Designing a minibinder against a Methanoregula P-II family nitrogen regulator

An exposed β-sheet poses a mixed chemical problem: backbone groups along its edge need hydrogen-bond partners, while its face presents nonpolar side chains among polar and charged ones. A binder has to match both in a single pose. Here a 74-residue minibinder meets such a site, made of strands and adjoining loops, on a P-II family nitrogen regulator from Methanoregula.

Target sequence: MKMIWAMIRPESVQPVITELDNAGICGMTRIKGTGFSRDLGVTPGNIQNPEIPKEILMIVVPDAEVAKAVMLIRTAAKSGPKNIAEGGMIDYGNIFVTYVEESFPIRTAGKTGGILKI

Starting binder sequence: RRRFRFQIRASSDFLIVIVYNRDGRLILILIFDKKGEVYIFRPEGADKDFVLELARFVIAAMKRRVQRFFRARR

A model of the two together, with the target as the first chain:
């Protein structure tokens, strides 16, 4: 099992949720906020980088479904409303994938459990 | 005494630091990649000036640990 962390534009969240649901990938957590990035050696307090509205979607999927889920998120995140009047490059966001040792549904006992192999 | 609680999530390519305040509210997510970037996410409702200063402190404290982590994954 893997955890997918999709840090995307707020306007992309609903298109992404819709495409994941259509593909049978459901059960996600969303967190509203702001995001930006920089080189590890640069301190955030020294500069005037704008914080940009973002949301994080956290989604747990089987290892075999990661590539499909990532592609669906990438495609759907670009299909949302665009602010063409602002021009330039659009920061559509980033997708991060981390390990999940085990995942168990609370409501239904249908998951046999993923035992993390060495 | 302790003002913050940290959780760490990892893969071969990313290390994620999740920071909660003493009330248990999520206030900061940092994502370190193996290319030397850090992504900084401030949840809605977390104080901007405080969280950005905290991010600066945690990034500085974590730099060598992050470098060691990715070196061990080679």

All structures and effects on binding come from a computer model's assessment of the interface, and none is measured. Each candidate is made from the template, the best design so far, and compared with it. Mutations always refer to the binder.

In the starting design, binder strand 4 and its flanking residues pair with the backbone of target K32, T34, F36, R38 and L40. Binder strands 2 and 3 cover the sheet around target W5 and F96, and helix 1 reaches target F36, L40 and E51.

S11A may leave the binder about as potent as the template in predicted binding. In its loop, serine hydrogen-bonds to the backbone of target V97 and rests against target Y99, whereas alanine only grazes V97. The hydroxyl therefore seems to contribute little. The template is unchanged.

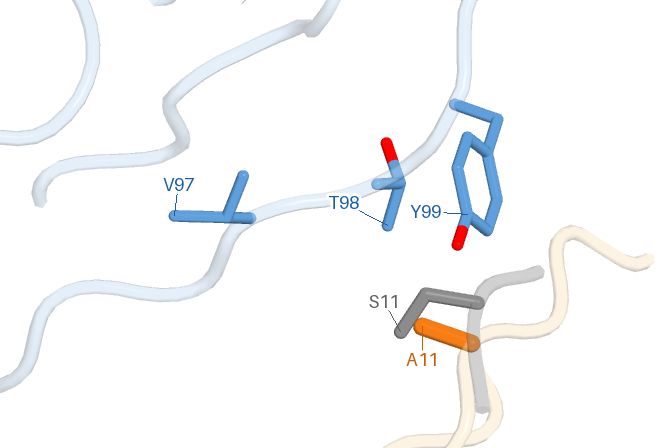
S11A beside target V97, T98 and Y99, with the old side chain in gray, the new one in orange and target residues in blue. In every panel, a dashed line is a polar contact in that particular model; the description keeps to bonds found in a majority of the models.

R1M is expected to leave affinity for the target intact. Neither arginine nor methionine keeps a lasting target contact at the binder's N-terminus. Elsewhere, binder F41 picks up target E55 without evident benefit, and the mutation is not kept.

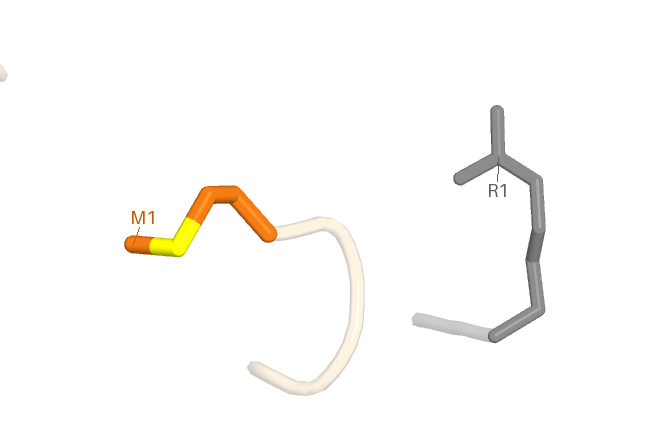
R1M, with the old binder laid onto the new pose and no target residue close enough to draw.

If I16H/I40W/L52Y is made, predicted binding is poorer. On strand 2, histidine retains target W5 and T98 and adds F96. On strand 4, tryptophan holds target F36 and reaches I47, while the helix tyrosine trades target F36 for E51. Contacts with target M7, R38 and L40 are lost elsewhere. Added bulk or a polar ring in a nonpolar patch could be responsible, but the effects cannot be separated. The candidate is dropped.

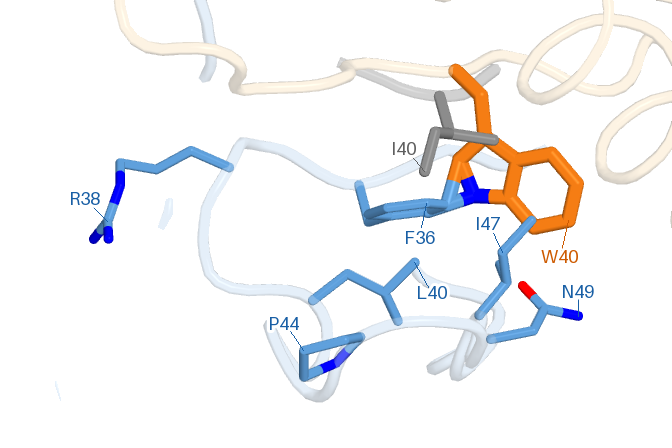
I40W among target F36, R38, L40, P44 and I47.

In comparison to the template, the binder carrying I31V shows essentially no change in predicted affinity. Valine on strand 3 meets target F96 just as isoleucine does, suggesting that the extra methyl group does little here. The template keeps isoleucine.

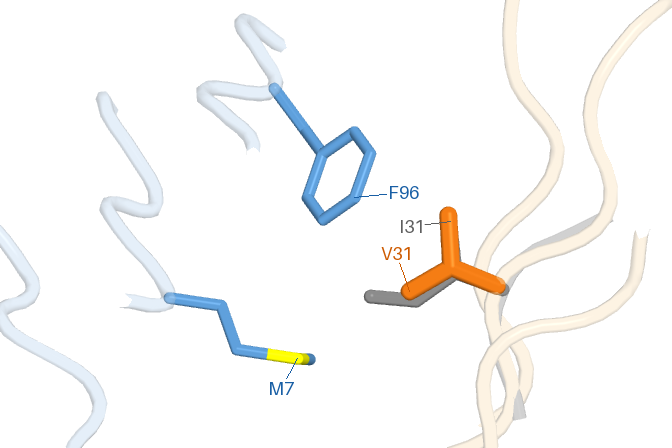
I31V near target M7 and F96.

The predicted effect of F14L on binding is favorable. Both side chains lie against target F96 from strand 2, but with leucine, binder Y39 gains a hydrogen bond to target N94 and binder F41 reaches target E55. The smaller nonpolar residue may let the neighboring strands settle more closely. This candidate becomes the template.

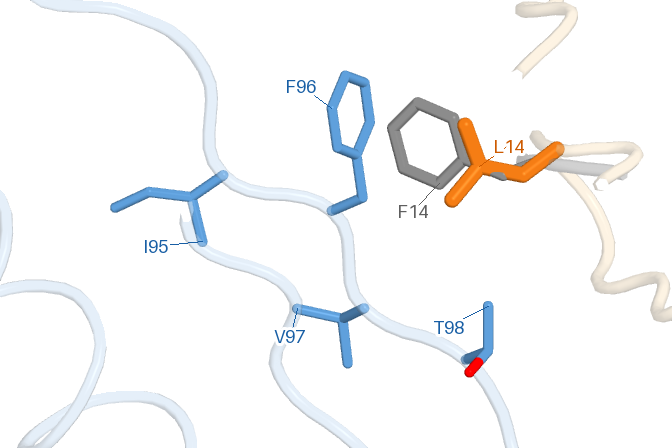
F14L alongside target I95, F96, V97 and T98.

With F41M in place, the binder is predicted to bind far more loosely. Phenylalanine projects from strand 4 into a hollow formed by target M7, I31, G33, T34, K54, E55 and I56. Methionine keeps most of these neighbors but misses T34, and binder Y39 loses its hydrogen bond to target N94. These modest changes hardly explain so large a penalty. Plausibly, a flat, rigid ring fills the space over the target's glycine better than a flexible chain does. Phenylalanine stays.

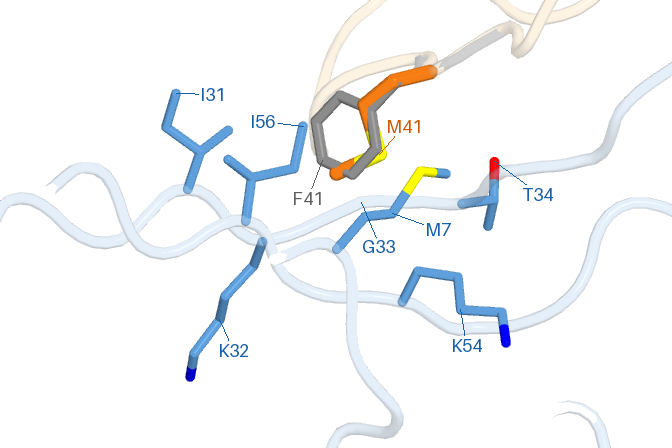
F41M surrounded by target M7, I31, G33, T34, K54 and I56.

I40L/F41W/R56H may render the binder less potent than the template in predicted binding. Leucine preserves the pairing with target F36 but loses R38, and histidine on the helix gives up target G45 and I47. Tryptophan occupies the hollow and hydrogen-bonds to the backbone of target K54. However, the pose shifts: binder L14 leaves target F96, and binder I16 moves from target W5 and T98 onto F96. The larger ring may force this rearrangement, though it is not tested alone. None of these mutations is retained.

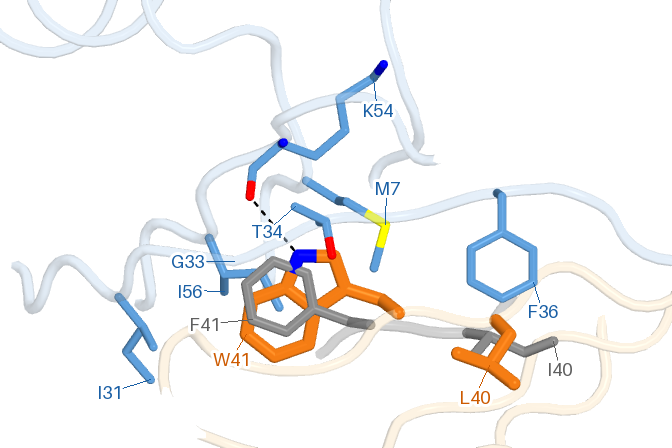
F41W and I40L with target M7, I31, G33, F36, K54 and I56.

R9L/S11A/I31F is expected to raise affinity for the target. On strand 1, leucine settles against target W5, which arginine only brushes. On strand 3, phenylalanine spans target W5, M7, I56 and F96, where isoleucine reaches F96 alone. Binder position 11 remains marginal, and the hydrogen bond from binder Y39 to target N94 disappears. Fuller coverage of the nonpolar sheet face probably explains the gain, although no single mutation can be credited. All three enter the template.

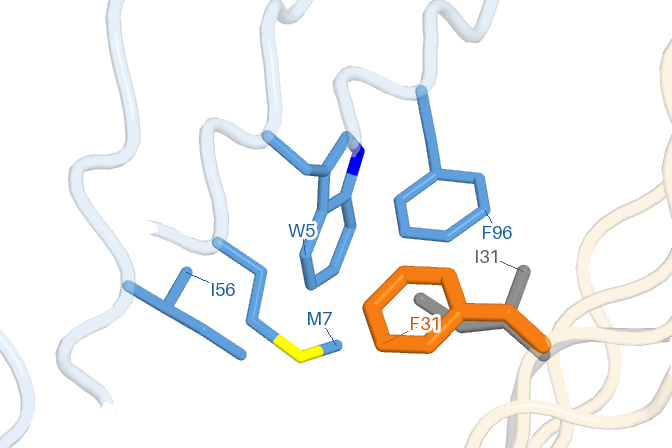
I31F facing target W5, M7, I56 and F96.

If P43V/R56D/A61Q is made, binding is expected to be comparable. Valine at the end of strand 4 makes firmer contact with target I31 than proline does. On the helix, aspartate exchanges arginine's contact with target I47 for a salt bridge to target R38 and contact with P44, while binder position 61 stays clear of the interface. The new interactions bring no apparent net benefit, and the template stands.

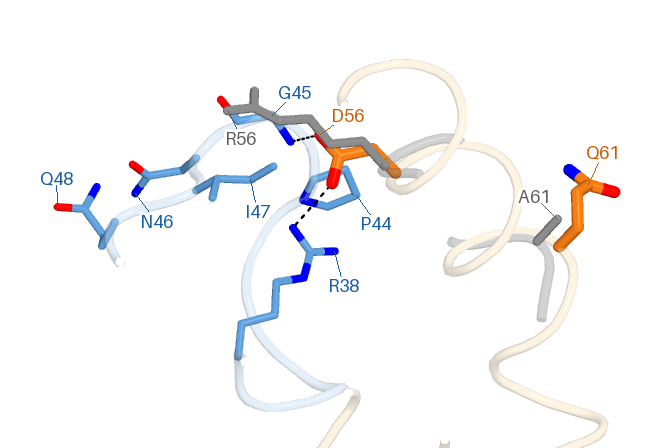
R56D and A61Q, shown with target R38 and the loop from P44 to Q48.

Compared with the template, the binder carrying A11W/G36M/R56I shows a large loss of predicted affinity. The loop tryptophan leans on target T98 and Y99, and methionine adds side-chain contact with target L40 while preserving the backbone bond. Isoleucine loses target I47. Meanwhile, binder L9 separates from target W5, and binder I16 from target T98. Bulk at the margins may disturb the fit over the sheet, but the responsible mutation is unknown. The candidate is discarded.

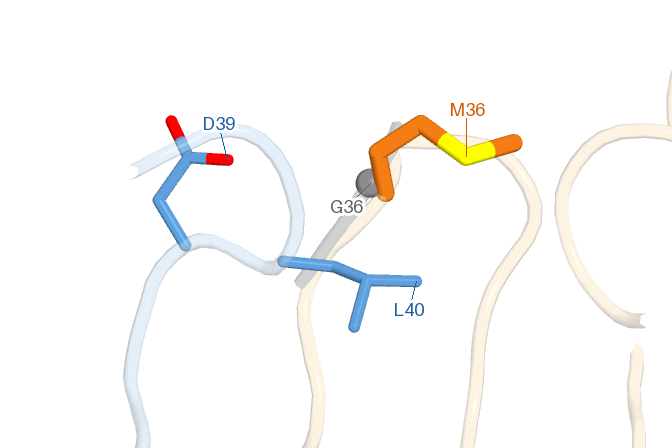
G36M next to target D39 and L40.

The modelled effect of F32Y/G36K/K63M on binding is detrimental. All three original residues engage target L40: binder F32 from strand 3, K63 from the helix, and G36 through a backbone hydrogen bond at the start of strand 4. Their replacements lose these interactions, and the new lysine only skims target D39. Packing against target F36 and R38 also thins, suggesting that this end of the interface comes loose. The template is retained.

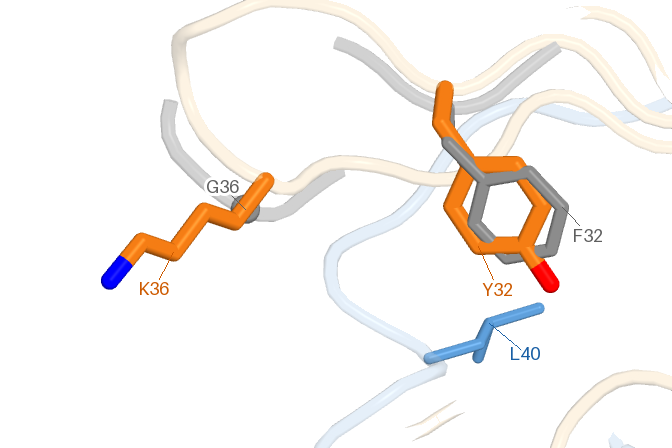
G36K and F32Y with target L40.

With I40V in place, the binder is predicted to bind much as before. Valine keeps both the backbone pairing and the side-chain contact with target F36, though it no longer reaches target R38. Both residues are β-branched and suit a strand, which may explain the tolerance. Isoleucine is kept.

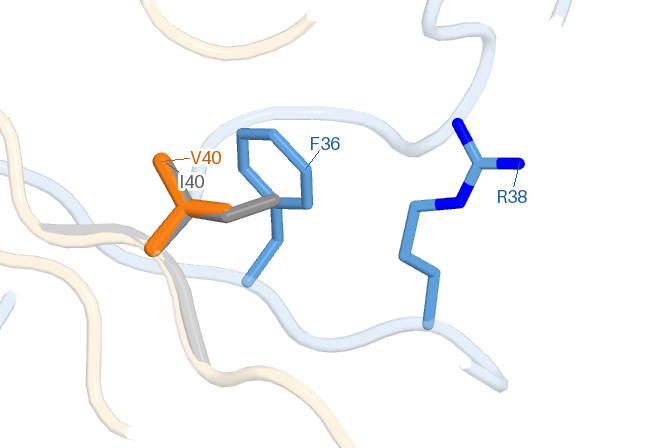
I40V beside target F36 and R38.

R56D alone may leave the binder equally potent in predicted binding. The helix again trades target I47 for a salt bridge with target R38, and nearby packing around target S37, R38 and L40 rearranges. An exposed ion pair often barely repays the cost of displacing water from its charges, which could be the case here. The mutation is not carried forward.

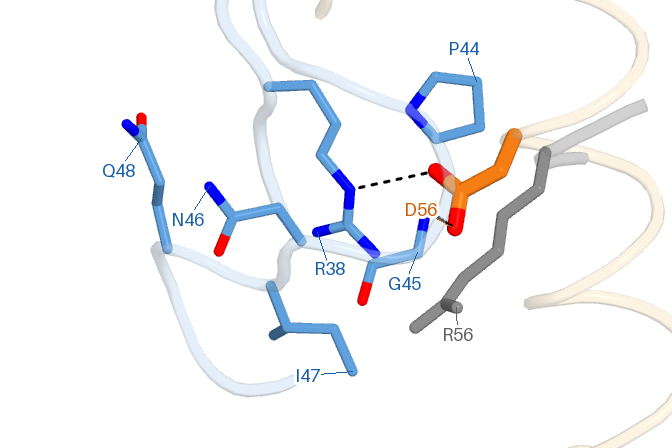
R56D with target R38, P44, G45 and I47.

V38A/F41Y/I59M is expected to lower affinity sharply. In the template, binder V38 pairs with and rests on target R38, binder F41 fills the hollow, and binder I59 on the helix sits at the fringe of target L40. The model cannot place the mutant reliably, so its contacts are unknown. Burying a tyrosine hydroxyl or weakening strand 4 with alanine might be costly, but both ideas are conjecture. The candidate is rejected.

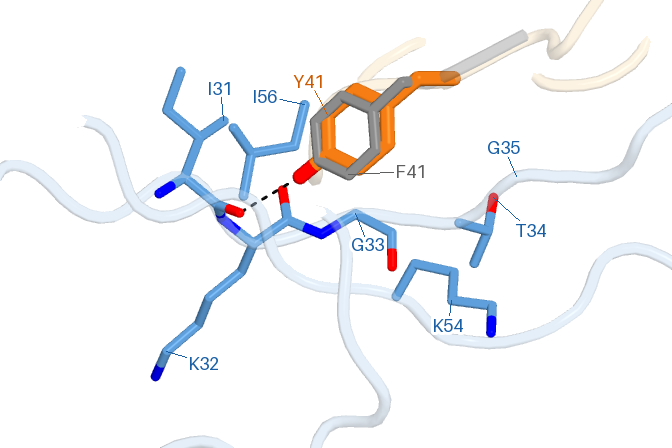
F41Y with target I31, G33, T34, K54 and I56.

If F6L/L14V/E37K is made, predicted binding is better. Binder position 6 on strand 1 has no persistent target contact before or after, and valine on strand 2 still meets target F96. Lysine on strand 4, like glutamate, touches the target only lightly, but now also approaches target D39. Binder Y39 regains its hydrogen bond to target N94. A smaller residue at position 14 and a more suitable charge near the aspartate may both help, though the contacts do not settle the cause. This candidate becomes the template.

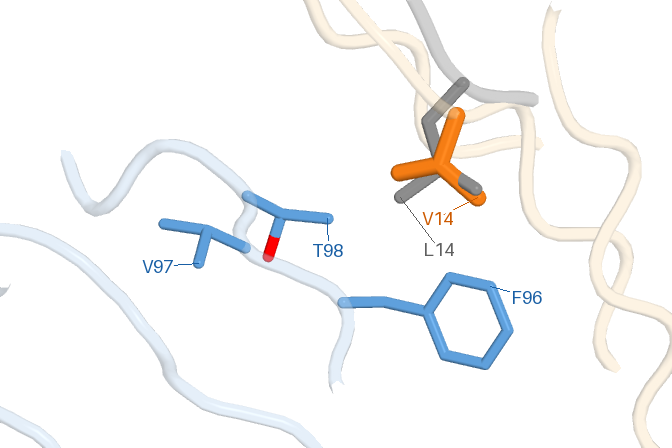
L14V near target F96, V97 and T98.

Relative to the template, the binder carrying R3E/Y39D/R56D shows a loss of predicted affinity. Binder position 3 lies in a loop without stable target contacts, and D56 forms its familiar salt bridge to target R38. On strand 4, aspartate keeps tyrosine's hydrogen bond to target N94 and its contact with F96, but loses the packing on target S37 and N94. Since R56D is neutral on an earlier template, replacing the aromatic ring with a charge is the likeliest cause. The set is not adopted.

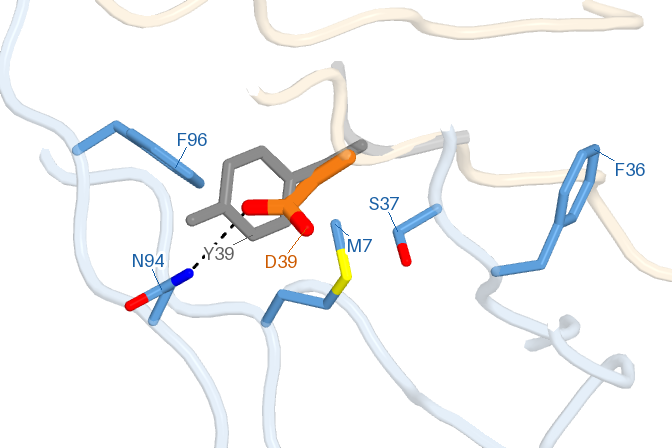
Y39D among target M7, F36, S37, N94 and F96.

The computed effect of I40V, repeated on the updated template, is neutral. Valine again holds target F36 and lets go of target R38, supporting the inference that this position's reach to the arginine is dispensable. The template is unchanged.

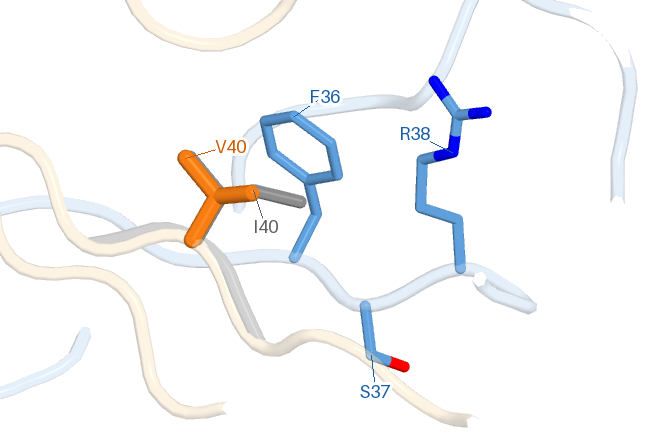
I40V with target F36, S37 and R38.

The best design overall is thus the one produced by F6L/L14V/E37K, which differs from the start by F6L/R9L/S11A/F14V/I31F/E37K. Its predicted binding is far better than that of the starting design, and its interface is modelled with confidence.

Final binder sequence: RRRFRLQILAASDVLIVIVYNRDGRLILILFFDKKGKVYIFRPEGADKDFVLELARFVIAAMKRRVQRFFRARR

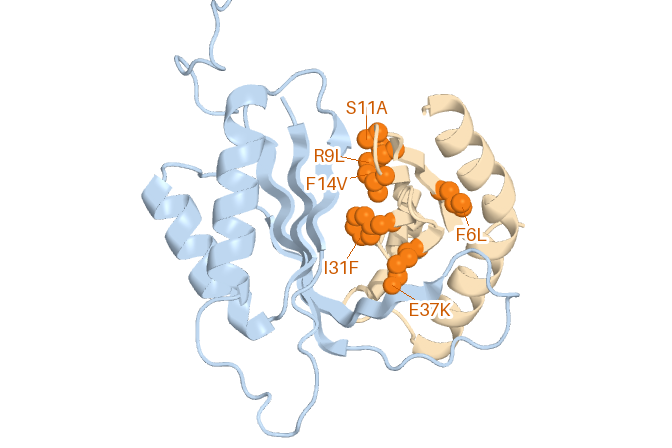
The whole final complex, with the target in pale blue, the binder in pale orange and side chains that differ from the start as orange spheres.

Against this target, the predictions favor a binder strand paired along the edge from target K32 to L40, backed by closely fitted nonpolar side chains. Phenylalanine is preferred at binder position 41, in the hollow by target M7, G33 and I56, and tyrosine at position 39, beside target N94 and F96. Either isoleucine or valine serves at position 40. The face around target W5 and F96 is best covered by binder L9, I16 and F31, with a compact aliphatic residue at position 14. Binder F32, G36, K63 and V66 hold target L40, while binder R42 and K48 supply positive charges for target E51.

The predictions most clearly disfavor methionine at binder position 41. Combined mutations also caution, less directly, against larger or more polar rings there, aspartate at position 39, added bulk at the margins, and changes to the group around target L40. An extra salt bridge to target R38 brings no predicted gain, whereas the favored designs preserve the strand pairing and fit snugly over the nonpolar face of the sheet.